Mutating a minibinder against the cold shock protein CapB

Target, CapB: MSNRQTGTVKWFNDEKGFGFITPQSGDDLFVHFKAIQSDGFKSLKEGQQVSFIATRGQKGMQAEEVQVI

Starting binder, 94 residues: SEEEEESEEEREEEIREIGDIFKDILEWARKRGESEDEKEKLAKIFINAVLDEIDDKEILREILKTAIEIAKEYGVSEELLEYLKEELREVEAQ

In silico complex, binder last:
């Protein structure tokens, strides 16, 4: 049983550590570098395929545990 | 008091960083061409994430004031500007 979804990095700002992910369905999600799970630098590149857990907050959805695939 | 002074400096830096991100989102989205809707959808997604992550109402109030100033400078739609003002009113009412 998996809560993970996949999506594509829409863009990511390396200097400020934030960006957006386009999921396969639904609205784009905001991603902060702290949500990235990586052995190296916590950054993403436009066009990368990622998996993530979408978590519902009070105002919207958030991407957590983001992993490049 | 020294801890309060340090906390205030951290709050000011956080507010500035969030404002800079908001400005960057508007600038990036502007060059996408035909969809002001996409630009403003991303800006709302970011602000909603901030509202969900930050519990300090004084910080949220200052963030929203800063975002409103930036939004006026960039000439965003009345819908986005009203969204920001409505969120500010909700923060101030609590």
């Amino acid at each position: 049983m998996s809560n993970r979804q996949t999506g594509t990095v829409k863009w990511f700002n390396d200097e400020k550590g934030f960006g957006f992910i386009t999921p396969q369905s639904g609205d784009d999600l905001f991603v902060h570098f702290k949500a990235i799970q990586s052995d190296g630098f916590k950054s993403l590149k436009e066009g990368q395929q990622v998996s993530f857990i979408a978590t519902r907050g009070q105002k919207g959805m958030q991407a957590e545990e983001v992993q490049v695939i | 008091s020294e801890e309060e002074e340090e906390s205030e400096e951290e709050r000011e830096e956080e507010i500035r960083e969030i404002g800079d991100i908001f400005k960057d989102i508007l600038e990036w989205a502007r060059k996408r061409g035909e969809s002001e809707d996409e630009k403003e959808k991303l800006a709302k997604i970011f602000i909603n994430a901030v509202l969900d992550e930050i519990d300090d109402k004084e910080i949220l109030r200052e963030i929203l004031k800063t975002a409103i100033e930036i939004a006026k400078e960039y000439g965003v739609s009345e819908e986005l500007l009203e969204y920001l003002k409505e969120e500010l009113r909700e923060v101030e009412a609590q």

The site is a sheet surface on CapB that exposes Trp11, Phe18, Phe20 and Phe30, bordered by Lys10, Lys16, Asp28 and a loop running from Gly57 to Gly60. The binder lays helices 1 and 2 across it, while helix 4 reaches the target's Lys59. Nothing here is measured in the laboratory: structures and binding effects alike are computed predictions. Each mutant is compared with the parent sequence, meaning the best design up to that point.

1. Three binder mutations come together: glutamate 38 to asparagine, alanine 49 to glycine and glutamate 87 to threonine. The glutamates form salt bridges with target Lys10 and Lys59, respectively, and the alanine rests on target Phe30. The mutant comes out far behind in the prediction. Neither Asn38 nor Thr87 holds a steady contact, Gly49 only grazes Phe30, and binder Asp24 and Asp52 lose some interactions. Lost charge pairs and a helix loosened by glycine could both contribute.

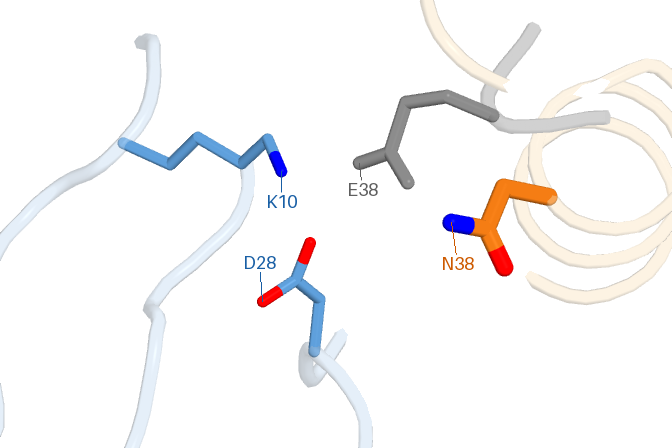
Glutamate 38 to asparagine near target Lys10 and Asp28, with the old side chain gray, the new one orange and target residues blue. Dashes in these pictures mark polar contacts in a single prediction; a bond that most other predictions lack is treated as absent in the text.

2. The binder's aspartate 20 is changed to tryptophan, leucine 42 to lysine and isoleucine 45 to glutamine. Asp20 merely brushes target Lys16, whereas Leu42 lies against target Lys10 and Phe20, and Ile45 against Phe20, Asp28, Leu29 and Phe30. Predicted affinity decreases sharply, and the binder cannot be placed reliably. Putting polar side chains over the aromatic patch is a plausible cause, although the tryptophan's share is unknown.

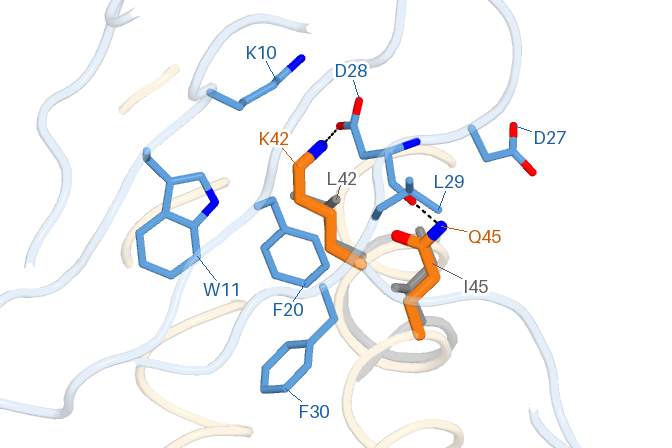
Leucine 42 to lysine and isoleucine 45 to glutamine, with target residues including Lys10, Phe20 and Phe30.

3. Binder Leu51 leans on target Lys59, and the mutation here is leucine 51 to arginine. Predicted affinity is essentially unchanged. Arginine keeps the contact while bringing a positive charge near the lysine's own. Its flexible hydrocarbon stem may stand in for leucine, leaving the charged tip to water.

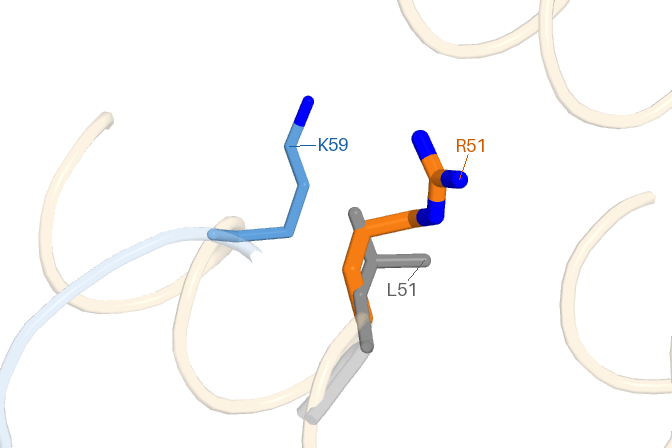
Leucine 51 to arginine beside target Lys59.

4. Helix 1 receives isoleucine 21 to valine, aspartate 24 to glycine and tryptophan 28 to phenylalanine. The original residues contact target Phe18, Lys16 (by a salt bridge) and Trp11, respectively. The mutant comes out level in the prediction. Val21 touches target Phe18 and Phe30, and binder Phe28 and Arg32 both meet Trp11. The salt bridge is gone, so it is either dispensable or offset by the new packing.

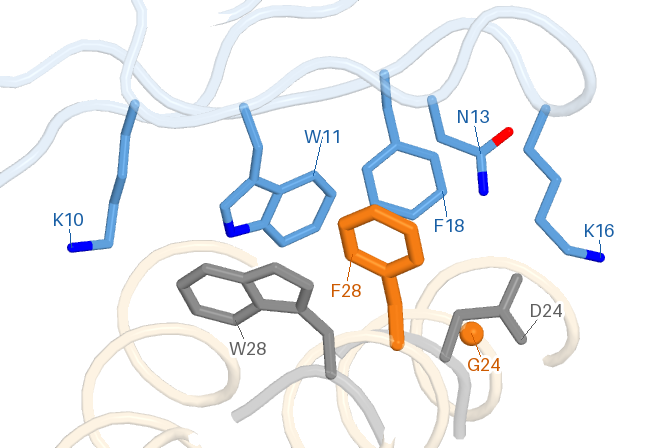
Tryptophan 28 to phenylalanine and aspartate 24 to glycine, with target residues including Trp11, Lys16 and Phe18.

5. Binder Lys41 makes only glancing contact with target Asp27. Changing lysine 41 to arginine is predicted to strengthen binding, and this mutant becomes the parent sequence. Arg41 forms a salt bridge with target Asp28, despite lying near the positive Lys10. Since the charge is unchanged, the benefit probably comes from arginine's reach and its broad guanidinium group, which pairs well with a carboxylate.

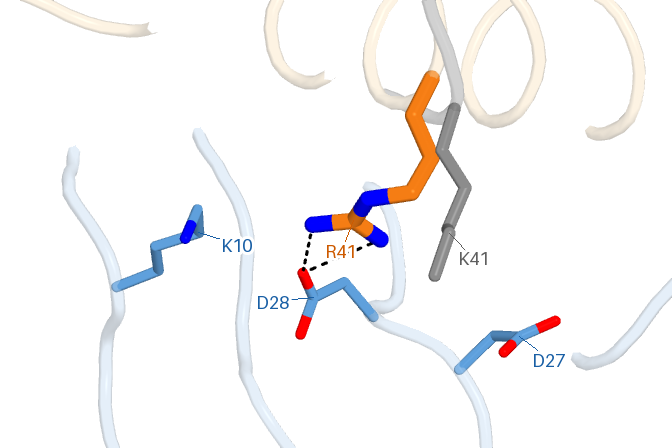
Lysine 41 to arginine, with target Lys10, Asp27 and Asp28.

6. The next mutation, tryptophan 28 to methionine, replaces the binder ring that sits against target Trp11. The prediction shows no appreciable change. Met28 still covers Trp11 and also touches target Asn13, suggesting that this contact does not require an aromatic ring.

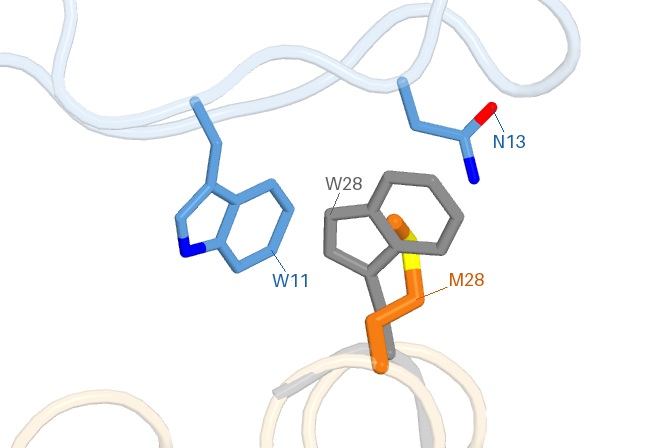
Tryptophan 28 to methionine, with target Trp11 and Asn13.

7. This mutant combines isoleucine 21 to aspartate, arginine 32 to tyrosine and aspartate 52 to lysine. In the parent sequence, Ile21 contacts target Phe18 and Phe30, Arg32 lies on Trp11 and pairs with Glu46, and Asp52 hydrogen-bonds to the backbone of Gln58, Lys59 and Gly60. The result is a large predicted loss, with no dependable bound arrangement. Any of the changes could be responsible: they put a charge against aromatic rings, remove a salt bridge, and take a hydrogen-bond acceptor from the loop.

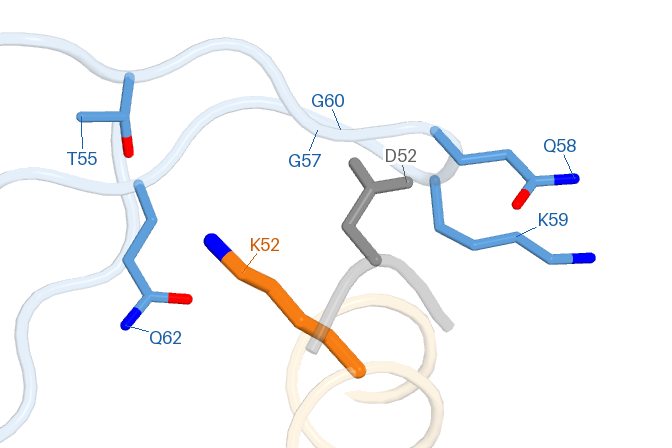
Aspartate 52 to lysine, with target residues including Gly57 to Gly60 and Gln62.

8. Helix 2 takes glutamate 38 to proline, alanine 49 to leucine and aspartate 52 to glutamate. The old residues engage target Lys10, Phe30 and the loop backbone, respectively. The combination is expected to reduce affinity greatly, and the modelled complex is too uncertain to read contacts from. Proline may distort the helix, and glutamate may be too long for the loop, but the effects cannot be separated.

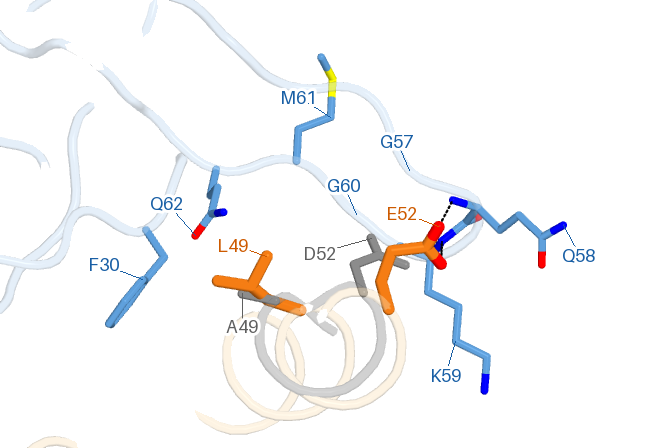
Aspartate 52 to glutamate and alanine 49 to leucine, with target Phe30 and Gly57 through Gln62.

9. Aspartate 52 to asparagine alters only the binder residue that grips the backbone of the target loop. Predicted affinity holds steady. Asn52 preserves those hydrogen bonds and adds one to target Gln62. A short polar side chain appears sufficient here, with or without a charge.

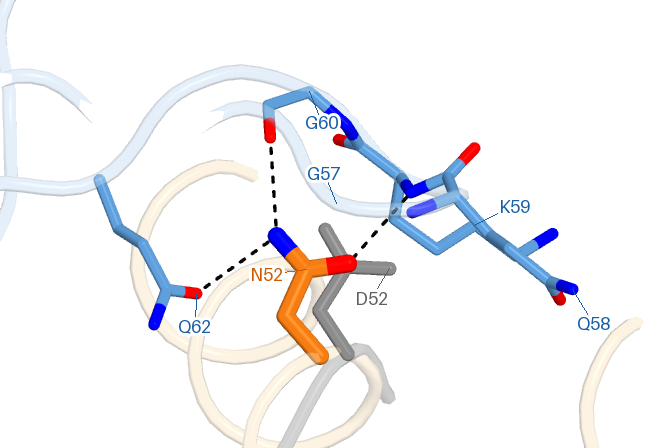
Aspartate 52 to asparagine, with target Gly57 to Gly60 and Gln62.

10. Arginine 41 to glutamate reverses the charge of the binder residue paired with target Asp28. This is predicted to weaken binding. Glu41 finds no lasting partner, even with target Lys10 nearby, and binder Ile21 loses touch with Phe30. Together with mutant 5, this suggests that pairing with Asp28 is what makes the position useful.

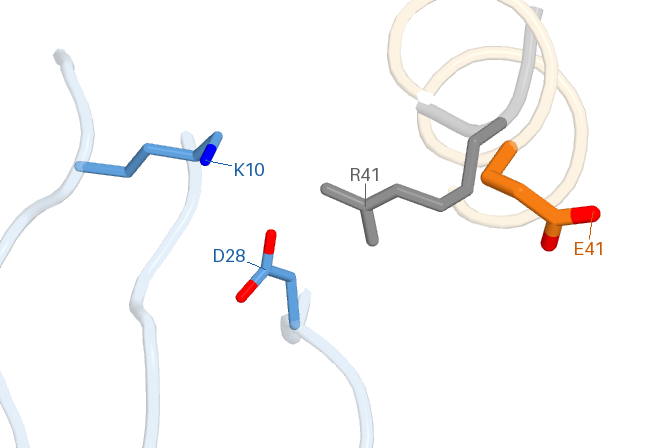
Arginine 41 to glutamate, with target Lys10 and Asp28.

11. Leucine 51 to tyrosine puts a ring where the binder meets target Lys59. There is neither a predicted gain nor a loss. Tyr51 packs against target Gln58 and Lys59 and makes a backbone hydrogen bond with Gln58, but binder Asp52 gives up its bonds to Lys59 and Gly60. One set of loop contacts seems to be traded for another.

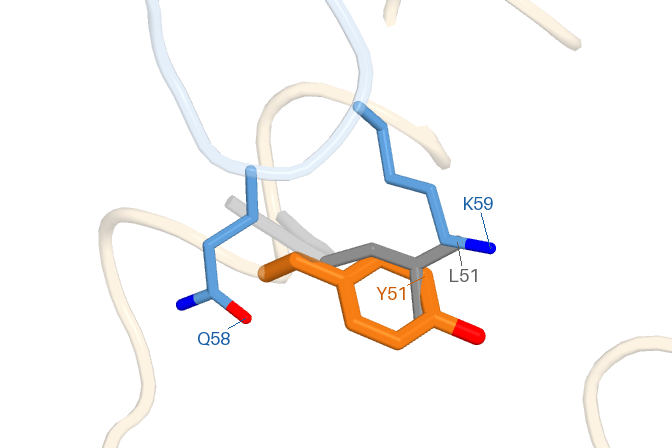
Leucine 51 to tyrosine, with target Gln58 and Lys59.

12. Binder Ala49 offers only a methyl group to target Phe30. With alanine 49 to tyrosine, predicted affinity increases, and the mutant is adopted as the parent sequence. Tyr49 contacts both Phe30 and target Gln62, probably filling space that alanine leaves open. The leucine in mutant 8 came with other mutations, so whether bulk alone would serve is unresolved.

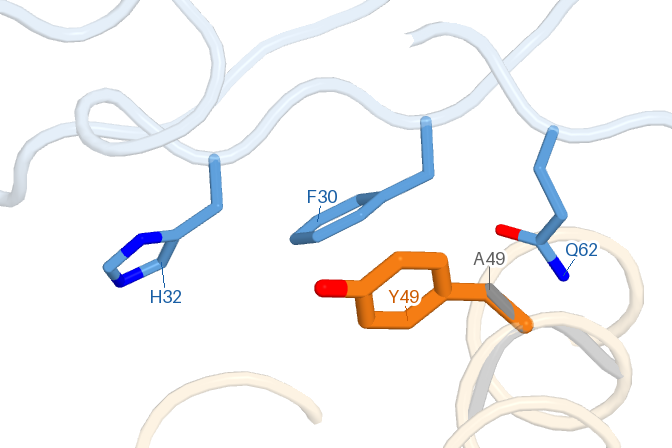
Alanine 49 to tyrosine, with target Phe30, His32 and Gln62.

13. Aspartate 52 to asparagine returns, alongside aspartate 55 to tyrosine and tyrosine 83 to tryptophan. Of the old residues, only Asp52, at the target loop, has steady contacts with CapB. The mutant ties with the parent sequence in the prediction. Binder Asn52 and Glu53 both hydrogen-bond to target Gln62, evidently to little net effect, and neither new ring engages the target.

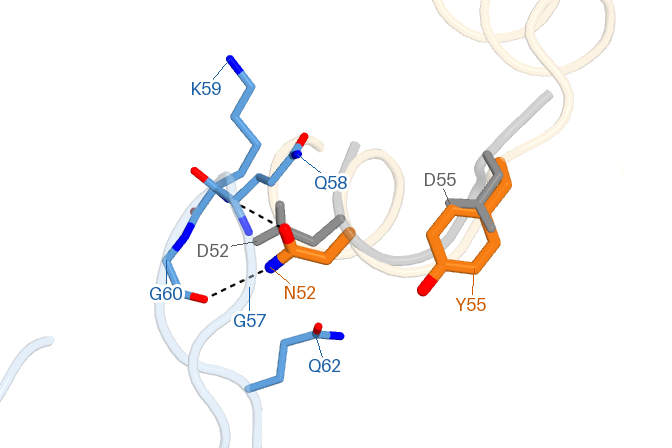
Aspartate 52 to asparagine and aspartate 55 to tyrosine, with target Gly57 to Gly60 and Gln62.

14. Aspartate 52 to asparagine is now joined by aspartate 20 to glutamate and tryptophan 28 to glutamate. Beforehand, binder Asp52 holds the target loop, Asp20 has no stable partner, and Trp28 covers target Trp11. The mutant comes out ahead in the prediction, and all three mutations pass into the parent sequence. Glu28 keeps the Trp11 contact and hydrogen-bonds to target Asn13, while Glu20 remains unengaged. The bonds to Gln62 match those of mutant 13, so the Asn13 bond is a tempting explanation, but no mutant isolates it.

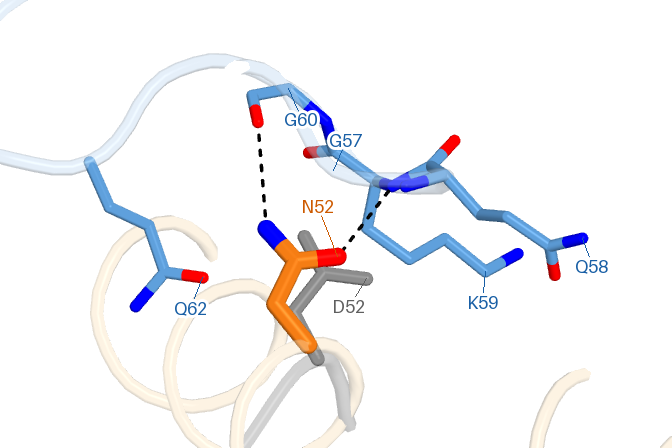
Aspartate 52 to asparagine, with target Gly57 to Gly60 and Gln62.

15. Binder Ile25 spans target Phe18 and Phe20. Isoleucine 25 to threonine leaves predicted affinity about where it was. Thr25 retains only Phe20; the loss may be tolerable because binder Ile21 also covers Phe18.

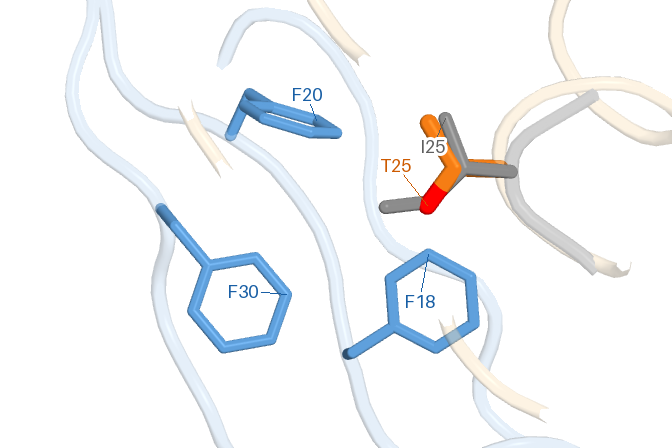
Isoleucine 25 to threonine, with target Phe18, Phe20 and Phe30.

16. Isoleucine 45 to methionine changes the binder residue seated against target Phe20, Asp28 and Leu29. The outcome is a predicted loss. Met45 abandons those contacts and touches target Asp27 instead. Both side chains are hydrophobic, so isoleucine's compact, branched shape probably matters too.

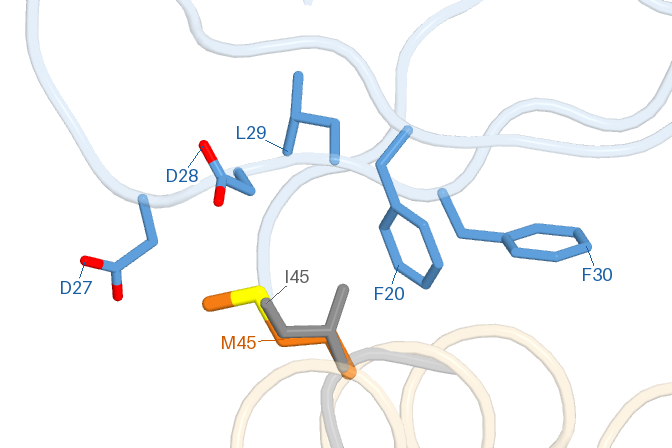
Isoleucine 45 to methionine, with target Phe20 and Asp27 through Phe30.

17. The mutations are glutamate 17 to tyrosine, phenylalanine 46 to leucine and glutamate 73 to lysine. Binder Phe46 rests on target Phe30, and neither glutamate has a regular partner on CapB. The mutant comes out behind in the prediction. Tyr17 hydrogen-bonds to target His32 and the Lys16 backbone, Leu46 still reaches Phe30, and Lys73 stays uninvolved, but binder Glu28 loses its bond to Asn13. That loss or the smaller residue at 46 may count, though the contacts give no clear answer.

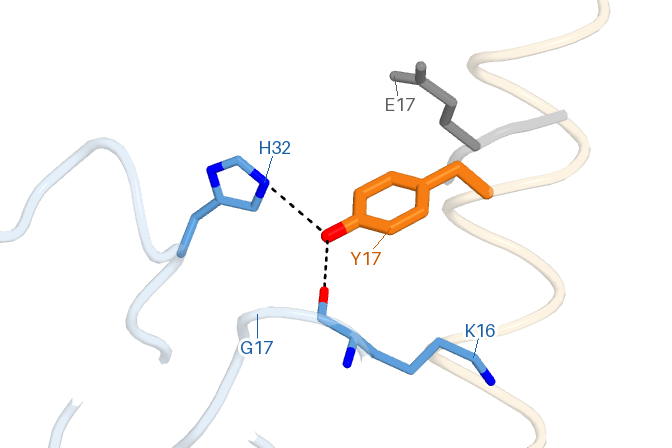
Glutamate 17 to tyrosine, with target Lys16, Gly17 and His32.

18. On helix 4, glutamate 87 to lysine replaces a salt-bridge partner of target Lys59. The mutation is expected to reduce affinity. Lys87 makes no steady contact, and binder Asn52 loses its hydrogen bond to target Gln62. Losing the charge pair is the likely cause, consistent with mutant 1, where threonine also removes it.

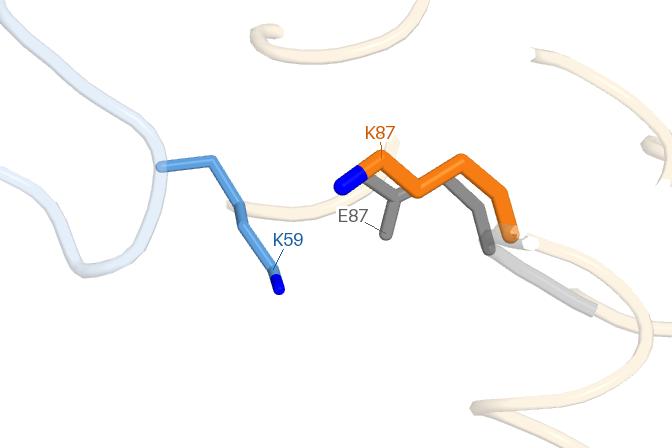
Glutamate 87 to lysine near target Lys59.

19. Binder Glu34, in a loop, hydrogen-bonds to target Trp11. Glutamate 34 to leucine makes no real difference to predicted affinity. Leu34 has no persistent contact, which suggests that this peripheral bond is worth little.

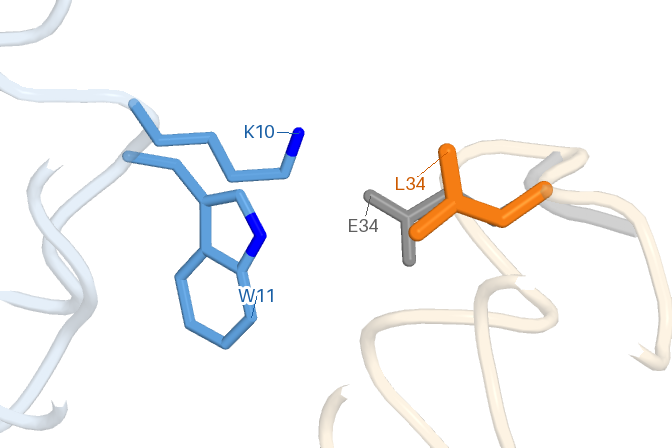
Glutamate 34 to leucine, with target Lys10 and Trp11.

The best design overall is mutant 14, which carries Glu20, Glu28, Arg41, Tyr49 and Asn52. It shows a large predicted gain over the starting binder, and its interface is modelled with confidence.

Final binder: SEEEEESEEEREEEIREIGEIFKDILEEARKRGESEDEKERLAKIFINYVLNEIDDKEILREILKTAIEIAKEYGVSEELLEYLKEELREVEAQ

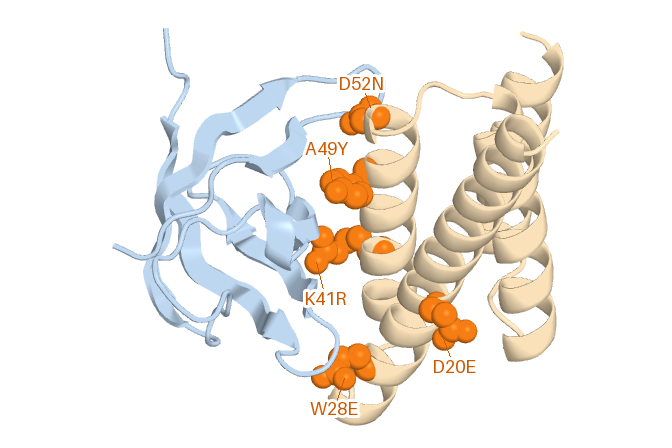
The final complex, with the target pale blue, the binder pale orange and side chains that differ from the start as orange spheres.

The predictions favor a binder that covers CapB's aromatic patch with nonpolar side chains at positions 21, 42, 45 and 46, particularly isoleucine at 45, and extends that cover with tyrosine at 49, against target Phe30 and Gln62. Around the patch they favor matched charges: arginine at 41 for target Asp28, and glutamate at 87 for target Lys59. Binder Glu38 and Glu90 also pair with target lysines, though neither is tested alone. Position 52 suits aspartate or asparagine, short enough to hydrogen-bond to the loop backbone. Position 28 accepts varied side chains that reach target Trp11, including a glutamate that also reaches Asn13, and positions 25, 34 and 51 tolerate the changes tried.

The predictions disfavor charge reversal at 41 or 87 and methionine at 45. On the weaker evidence of combined mutations, they also argue against polar or charged residues at 21, 42 and 45, longer side chains at 52, and proline or glycine in helix 2.